# Nanobody swaps against a Deinococcus NUDIX hydrolase

Target, a NUDIX hydrolase from Deinococcus: MKPMRNIVLGIVEHHGKILVYQSTSPDTGVSFCRPLGGGIEHGEYADQALKREFLEELGTEIEVLENLGVIEEVFLWNGELAHQVFFLYRIRLLDPQFYSDNHFPVLDDSITALWKPLKDFHRGERLVPTGLLERISACGEAEPVLSPDQS

Starting nanobody, numbered sequentially along the chain: QVQLVESGGGLVQAGDSLRLACAASGITSSIFRMGWFRQAPGKEREYIARISWKGGRTYYADSVKGRYTISRDNAKNTAYLQMNSLKPEDTANYYCAASADPMARRLEGDYDYWGQGTQVTVSS

Structure prediction before any mutation:
């Protein structure tokens, strides 16, 4: 009875960090980070769902900057096979308060949003969905002035 | 593994109140959200309410806001749904649900565990 889920995620970057929450797999006990977002409801386009999710959970408007495409995952969650399709957008938060602190409570009380350095994930910390880190890095890594050694 | 058992359903008249309970057992330390859904005959399952298990924050569908109250008793691992001013259109099978996902909200797919349901019938 676990349906395939369509999920939208908002990737917010600031000063080499991304906005995520941290959680733990109930099956493996392994910690992971994931950007904020949520399920796409029937009749919504993915960017509409993203705007709704950020209004509901943070109380902020957003600007969609870039479509980063889609990642599909199949994995074990609570002993059942989960099948998820992630629609990914690079976005900016329009309320500047969220850029002032390194962490803040996300709306639903038991989790904290935090600005996590991208380098932590390059060193092996888990960022989900798998492949997201490469999507973020590929778009942001082509800086000819800031990359004096390309080898 | 988590198991959920609903109770408290029955036949009532319009305007009455009813309190549903959902007792959770098993590995309940993995629960972040508990919620209630309902399904009227021939209709899709409808989100009603949810509660954040740790912090106790509550959320309601517009159709029941102001009439229903969700609550919890962590010592008993039980969630409750107080339903007031019941109407015939509230007649449905009511399902308790729980999630190990701290981002679980209004979608059936957000929830990992489900009870068998308890019938509420509201006569005019």
């Amino acid at each position: 009875m676990k349906p395939m889920r369509n999920i939208v995620l908002g990737i917010v970057e600031h000063h080499g960090k991304i906005l995520v929450y941290q959680s733990t797999s109930p099956d493996t006990g392994v910690s992971f980070c994931r950007p904020l977002g949520g399920g796409i409801e029937h009749g919504e386009y993915a960017d509409q769902a993203l705007k709704r999710e950020f209004l509901e959970e943070l109380g902020t408007e957003i600007e969609v900057l870039e479509n980063l495409g889609v990642i599909e995952e199949v994995f074990l969650w609570n002993g059942e096979l989960a099948h998820q399709v992630f629609f990914l957008y690079r976005i900016r938060l329009l309320d500047p308060q969220f850029y002032s602190d390194n962490h803040f409570p996300v709306l639903d009380d038991s989790i904290t949003a935090l600005w996590k350095p991208l380098k932590d994930f390059h060193r092996g910390e888990r960022l989900v969905p798998t492949g997201l880190l490469e999507r973020i890095s590929a778009c942001g890594e082509a800086e000819p002035v800031l990359s004096p050694d390309q080898s | 593994q988590v198991q959920l058992v609903e109770s408290g359903g029955g036949l009532v008249q319009a305007g009455d109140s009813l309190r549903l309970a959902c007792a959770a057992s098993g590995i309940t330390s993995s629960i972040f959200r508990m919620g209630w859904f309902r399904q009227a005959p021939g209709k899709e399952r409808e989100y009603i309410a949810r509660i954040s298990w740790k912090g106790g924050r509550t959320y309601y569908a517009d159709s029941v806001k102001g009439r229903y109250t969700i609550s919890r008793d962590n010592a008993k691992n039980t969630a409750y749904l107080q339903m007031n001013s019941l109407k015939p259109e509230d007649t449905a099978n009511y399902y308790c649900a729980a999630s190990a996902d701290p981002m679980a909200r209004r979608l059936e797919g957000d929830y990992d565990y489900w009870g068998q349901g308890t019938q509420v019938t509201v006569s005019s």

All structures and binding outcomes described here were computed predictions, not measurements.

## 1. Position 32

The first step swapped the binder's phenylalanine 32 to tyrosine, in CDR1, where the ring had grazed target Ser110. Predicted affinity was about unchanged, so the starting design remained the running best. Tyr32 hydrogen-bonded to target Ser23 and rested against Ile111, but the new bond may only have repaid the cost of removing water from the hydroxyl.

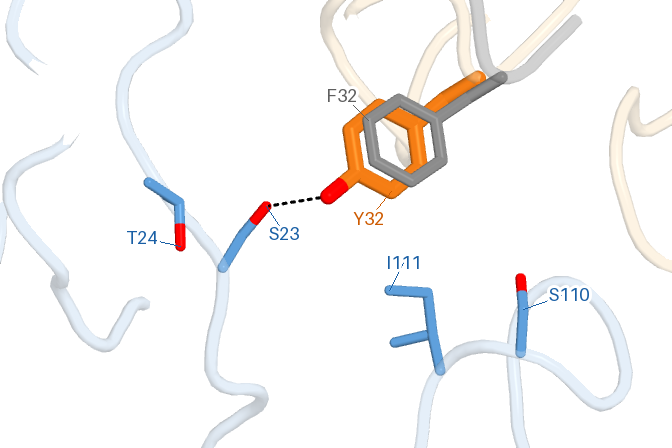
Phenylalanine 32 to tyrosine, with the old side chain gray, the new one orange, and target Ser23, Ser110 and Ile111 blue. Throughout, dashed lines are the polar contacts of just the one model drawn; the discussion ignores those that don't recur across predictions.

## 2. Positions 50, 100, 101 and 106

This step combined arginine 50 to lysine in CDR2 with alanine 100 to tryptophan, aspartate 101 to glutamate and arginine 106 to lysine in CDR3. Arg50 had brushed target Glu57, and Ala100 target Trp77 and Asn78. Salt bridges had joined Asp101 to target Arg5, and Arg106 to target Glu41 and Glu56.

Computed binding went down, and the swaps were dropped. No reliable pose emerged. Every charge was preserved, so size or shape was probably responsible.

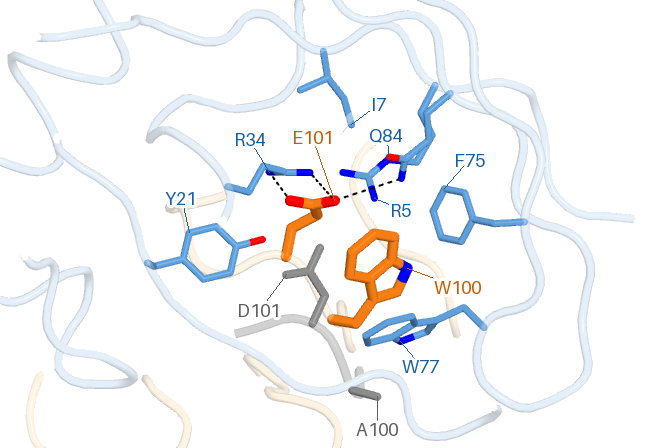
Aspartate 101 to glutamate and alanine 100 to tryptophan, with target Arg5, Arg34 and Trp77.

## 3. Positions 55 and 108

The swaps were glycine 55 to threonine in CDR2 and glutamate 108 to valine in CDR3. Gly55 had just reached target Asp109, while binder Glu108 had no lasting partner.

Predicted affinity increased greatly, making this the running best. Thr55 packed against target Asp109, and Val108 grazed target Pro3. Binder Arg57 gained a salt bridge to Asp109, and binder Met103 settled against target Leu36 and Gly37. Added packing may have helped, as may removing a negative charge facing a largely acidic site, but neither swap was tested alone.

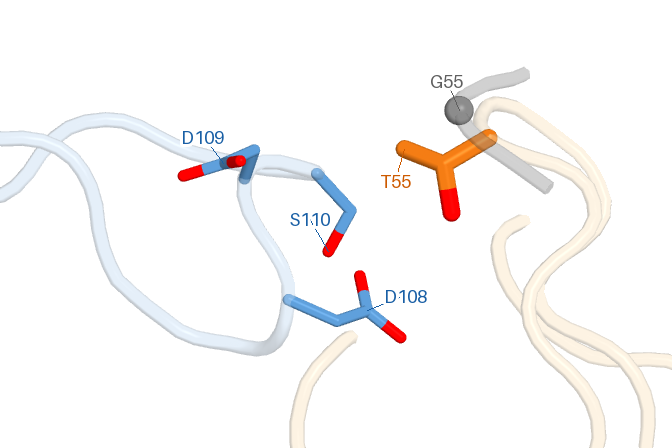
Glycine 55 to threonine, with target Asp108, Asp109 and Ser110.

## 4. Positions 30 and 113

Serine 30 to glutamate in CDR1 came with tyrosine 113 to histidine in CDR3. Neither old residue had held a steady target contact in the running best.

The pair was predicted to weaken binding sharply and was discarded. Glu30 found no partner, and His113 only brushed target Asn78. Binder Tyr59 lost its hydrogen bond to target Asp108, and binder Arg105 lost its salt bridge to target Glu56 while gaining a bond to the Gly37 backbone. The harm may therefore have been indirect.

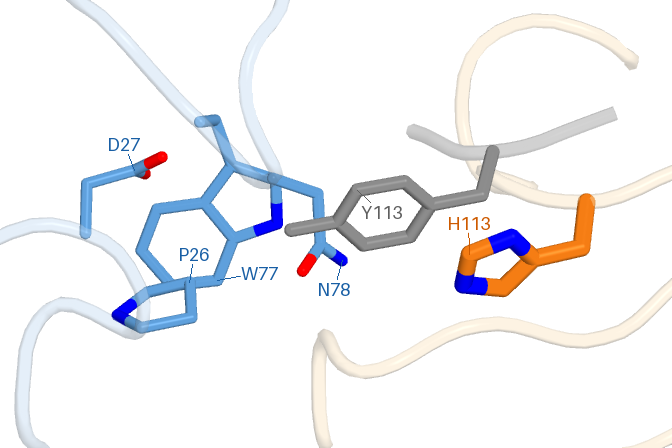
Tyrosine 113 to histidine, with target Pro26, Trp77 and Asn78.

## 5. Positions 55 and 59

CDR2 received threonine 55 to valine and tyrosine 59 to glutamine. Thr55 had rested on target Asp109, and Tyr59 had hydrogen-bonded to target Asp108.

Predicted affinity decreased, and the running best stood. Val55 preserved the packing, but Gln59 made no stable contact, perhaps because it was too short. New links from binder Arg33 and Arg50 to target Asp108 apparently did not compensate.

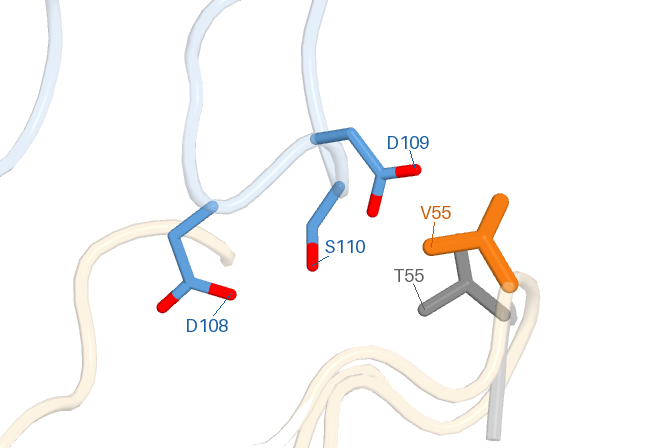
Threonine 55 to valine, with target Asp108, Asp109 and Ser110.

## 6. Positions 59 and 101

Next came tyrosine 59 to aspartate and aspartate 101 to alanine. Tyr59 had bonded to target Asp108, and Asp101 had formed salt bridges with target Arg5 and Arg34.

Computed binding went down steeply, and neither swap was kept. The complex could not be modeled confidently. Plausibly, Asp59 repelled the target's acidic loop while Ala101 deprived the arginines of a countercharge.

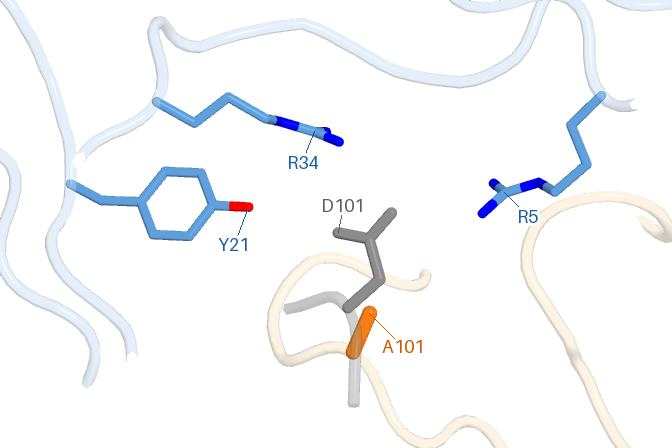
Aspartate 101 to alanine, with target Arg5, Tyr21 and Arg34.

## 7. Positions 59, 101, 106 and 111

This step swapped tyrosine 59 to tryptophan, aspartate 101 to glutamate, arginine 106 to methionine and, also in CDR3, tyrosine 111 to histidine. Their respective target partners had been Asp108; Arg5 and Arg34; Glu41 and Glu56; and, faintly, Lys2.

The set was predicted to impair binding severely and was dropped. The pose shifted, with Trp59 and His111 lacking steady contacts. Glu101 paired with target Lys2 and Arg5, Met106 lay against target Glu57, and binder Arg105 lost its bridge to target Glu53. Poorer charge pairing along the target's acidic helix probably contributed.

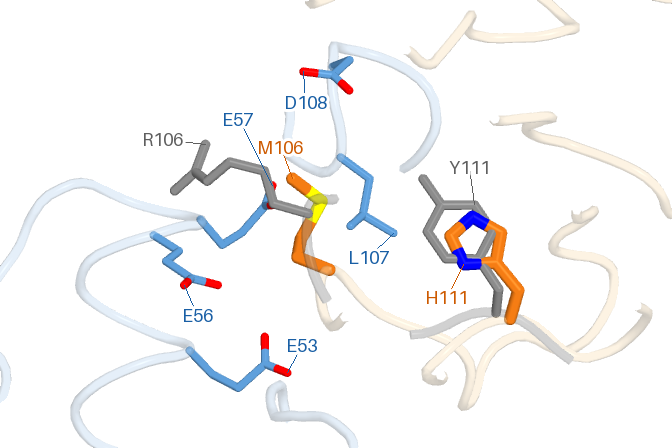
Arginine 106 to methionine and tyrosine 111 to histidine, with the old binder overlaid on the new pose and target Glu53, Glu56 and Glu57 drawn.

## 8. Positions 30, 32, 57 and 103

The swaps were serine 30 to alanine, phenylalanine 32 to glutamate, arginine 57 to lysine and methionine 103 to leucine. Ser30 had lacked a partner, Phe32 had leaned on target Ile111, and Arg57 in CDR2 had engaged target Asp108 and Asp109. Met103 in CDR3 had nestled among target Tyr21, Leu36, Gly37, Gly38 and Leu107.

A large decrease in predicted affinity left the running best unchanged. No dependable pose resulted. A charge beside nonpolar Ile111, or a branched replacement for flexible methionine, could have spoiled the fit.

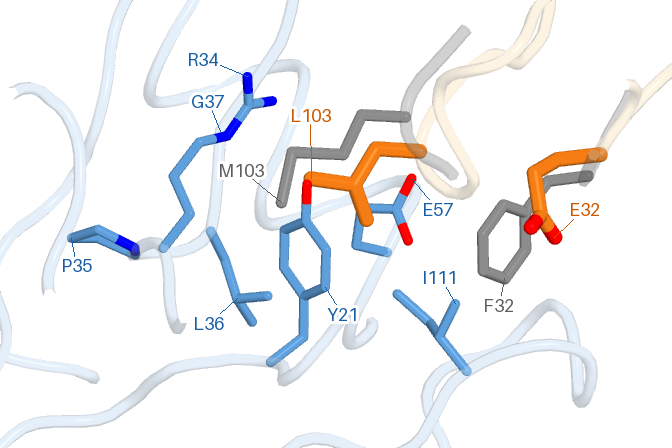
Methionine 103 to leucine and phenylalanine 32 to glutamate, with target Tyr21, Leu36, Gly37 and Ile111.

## 9. Positions 102, 103, 105 and 112

CDR3 received proline 102 to asparagine, methionine 103 to tyrosine, arginine 105 to tyrosine and aspartate 112 to methionine. Pro102 and Met103 had packed around target Tyr21 and Leu107. Arg105 had bridged target Glu53, Glu56 and Glu57, while Asp112 had paired with target Lys2 and touched Trp77.

Computed binding went far down, and the set was discarded. The binder could not be placed reliably. Giving up both charge pairing and nonpolar packing was a likely cause.

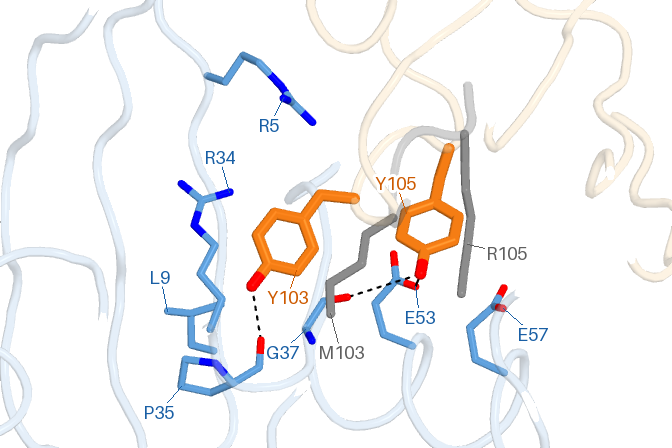
Methionine 103 to tyrosine and arginine 105 to tyrosine, with target Arg34, Gly37, Glu53 and Glu57.

## 10. Positions 100, 101, 107 and 111

This step joined alanine 100 to glycine, aspartate 101 to threonine, leucine 107 to glutamine and tyrosine 111 to phenylalanine in one CDR3 variant. Ala100 had grazed target Pro26, and Tyr111 target Lys2. Asp101 had bridged target Arg5 and Arg34, and binder Leu107 had covered target Gly39 and Glu41.

These swaps were predicted to weaken binding greatly, so none was retained. Without a trustworthy pose the cause was uncertain, though losing the charge at 101 was again a suspect.

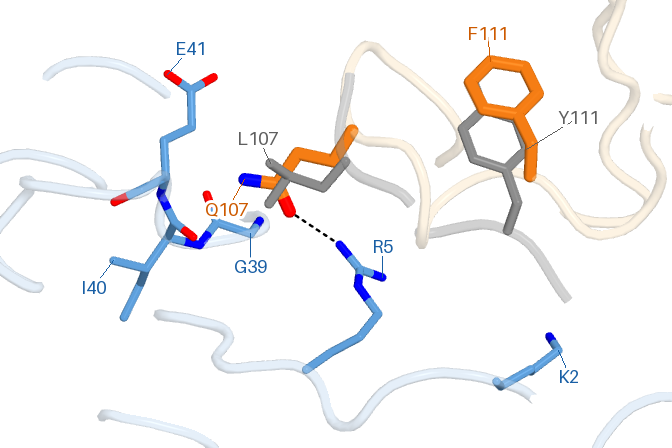
Leucine 107 to glutamine and tyrosine 111 to phenylalanine, with target Lys2, Gly39 and Glu41.

## 11. Position 100

The sole swap was alanine 100 to phenylalanine, replacing a methyl group that had lightly touched target Pro26. Predicted affinity decreased sharply, and alanine stayed. Phe100 lay against target Asn78, while binder Met103 lost its packing on target Leu36 and Gly37. In this background, accommodating the ring may have displaced nearby parts of CDR3.

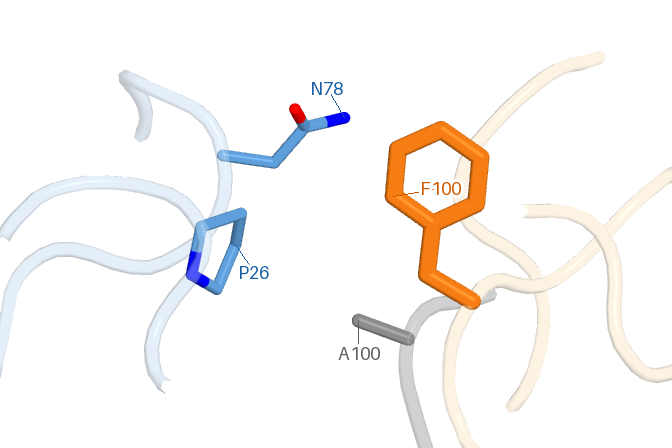
Alanine 100 to phenylalanine, with target Pro26 and Asn78.

## 12. Positions 32 and 105

Phenylalanine 32 to leucine accompanied arginine 105 to glutamate. Phe32 had rested on target Ile111, and Arg105 had paired with target Glu53, Glu56 and Glu57.

Computed binding went down heavily, and both swaps were dropped. No convincing pose was found, but an acid facing a cluster of glutamates would probably have been repelled. The effect of Leu32 could not be separated.

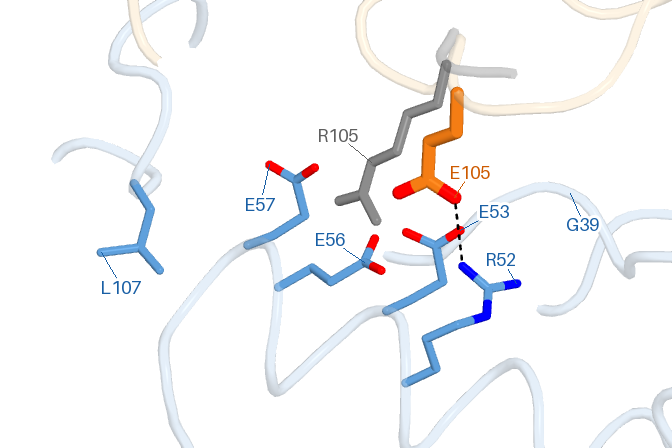
Arginine 105 to glutamate, with target Glu53, Glu56 and Glu57.

## 13. Position 105

Arginine 105 to lysine was tried alone. Arg105 had bridged the same target glutamates while lying near the like charge of target Arg52.

The swap was predicted to improve binding and entered the running best. Lys105 kept those bridges, packed against Glu53 and Glu56, and no longer sat close to Arg52, suggesting that its compact charge fitted better. At target Asp109, binder Arg33 and Ser52 took over from Arg57, while binder Arg50 gained a bridge to target Asp108.

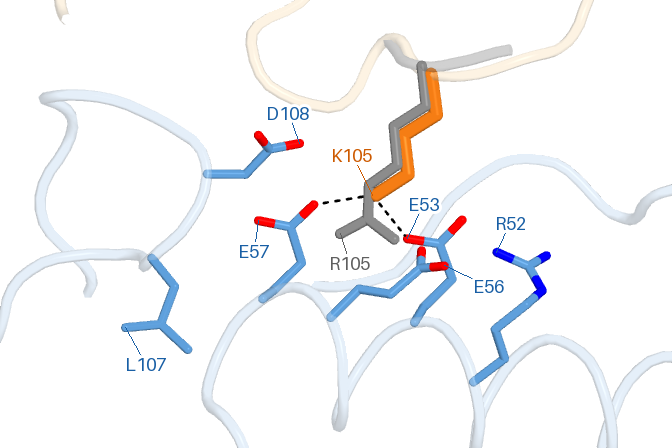
Arginine 105 to lysine, with target Arg52, Glu53, Glu56 and Glu57.

## 14. Positions 106 and 107

The swaps were arginine 106 to lysine and leucine 107 to asparagine. Arg106 had bridged target Glu41 and Glu56 near Arg52, and binder Leu107 had lain over target Gly39 and Glu41.

Predicted affinity decreased, and the running best held. Lys106 scarcely reached Glu41, and Asn107 exchanged the packing for a hydrogen bond to the backbone of target Ile40. Arginine's longer reach, leucine's nonpolar surface, or both seemed to matter.

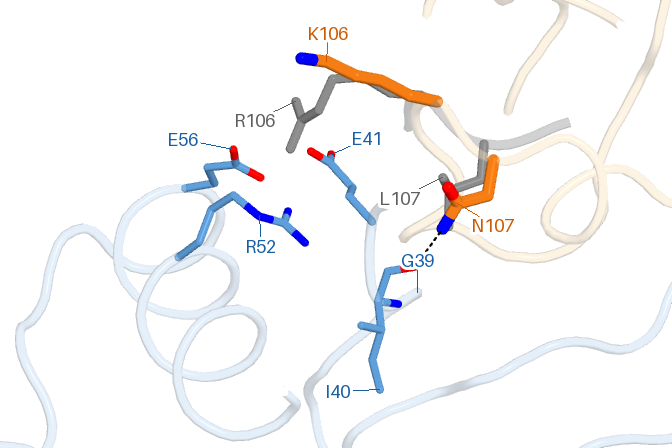
Leucine 107 to asparagine and arginine 106 to lysine, with target Gly39, Ile40, Glu41 and Glu56.

## 15. Positions 33, 52, 57 and 100

This step swapped arginine 33 to lysine, serine 52 to alanine, arginine 57 to valine and alanine 100 to phenylalanine. Arg33 in CDR1 had bridged target Asp108 and Asp109. In CDR2, Ser52 had hydrogen-bonded to target Asp109, and Arg57 to the backbone of target Leu107. Ala100 had brushed target Pro26 and Trp77.

Computed binding went up, and all the swaps were kept. Lys33 paired with target Asp108, Ala52 and Val57 packed against it, and binder Thr55 bonded to its backbone. Phe100 now lay on target Pro26 and Trp77 rather than Asn78, as in step 11. The changed background may have let the ring sit differently, though no single swap could be credited.

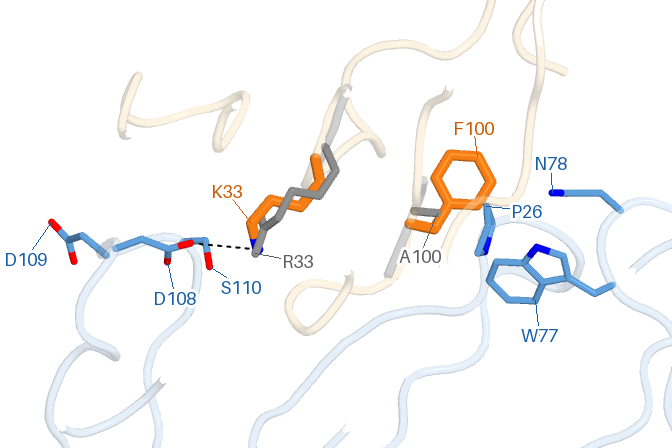
Arginine 33 to lysine and alanine 100 to phenylalanine, with target Pro26, Trp77, Asp108 and Asp109.

## What the predictions favored

The overall best carried the swaps from steps 3, 13 and 15, and its predicted affinity was far above that of the start.

Its sequence: QVQLVESGGGLVQAGDSLRLACAASGITSSIFKMGWFRQAPGKEREYIARIAWKTGVTYYADSVKGRYTISRDNAKNTAYLQMNSLKPEDTANYYCAASFDPMAKRLVGDYDYWGQGTQVTVSS

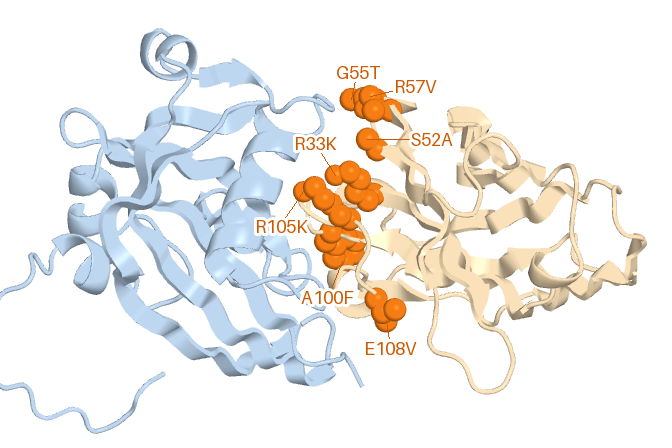
The whole final complex, with the target pale blue, the binder pale orange and side chains differing from the start as orange spheres.

CDR3 carried most of this confidently modeled interface, and the predictions favored matching its charges to the target's. Binder Lys105 faced target Glu53, Glu56 and Glu57, and binder Arg106 reached target Glu41 and Glu56. The binder's acidic Asp101, Asp110 and Asp112 met the target's basic Lys2, Arg5 and Arg34.

The favored packing was nonpolar: binder Phe32, Pro102 and Met103 around target Tyr21 and Ile111, and binder Leu107 over target Gly39. The target's Asp108–Asp109 loop suited a positive charge at binder position 33, surrounded by Ala52, Thr55, Val57 and Tyr59.

The predictions disfavored designs that reversed the charge at binder position 105 or replaced binder Tyr59, Asp101, Met103, Arg106 or Leu107, although this evidence came from combined swaps. Lysine and arginine were not interchangeable, and a large ring at 100 was accepted only alongside other changes.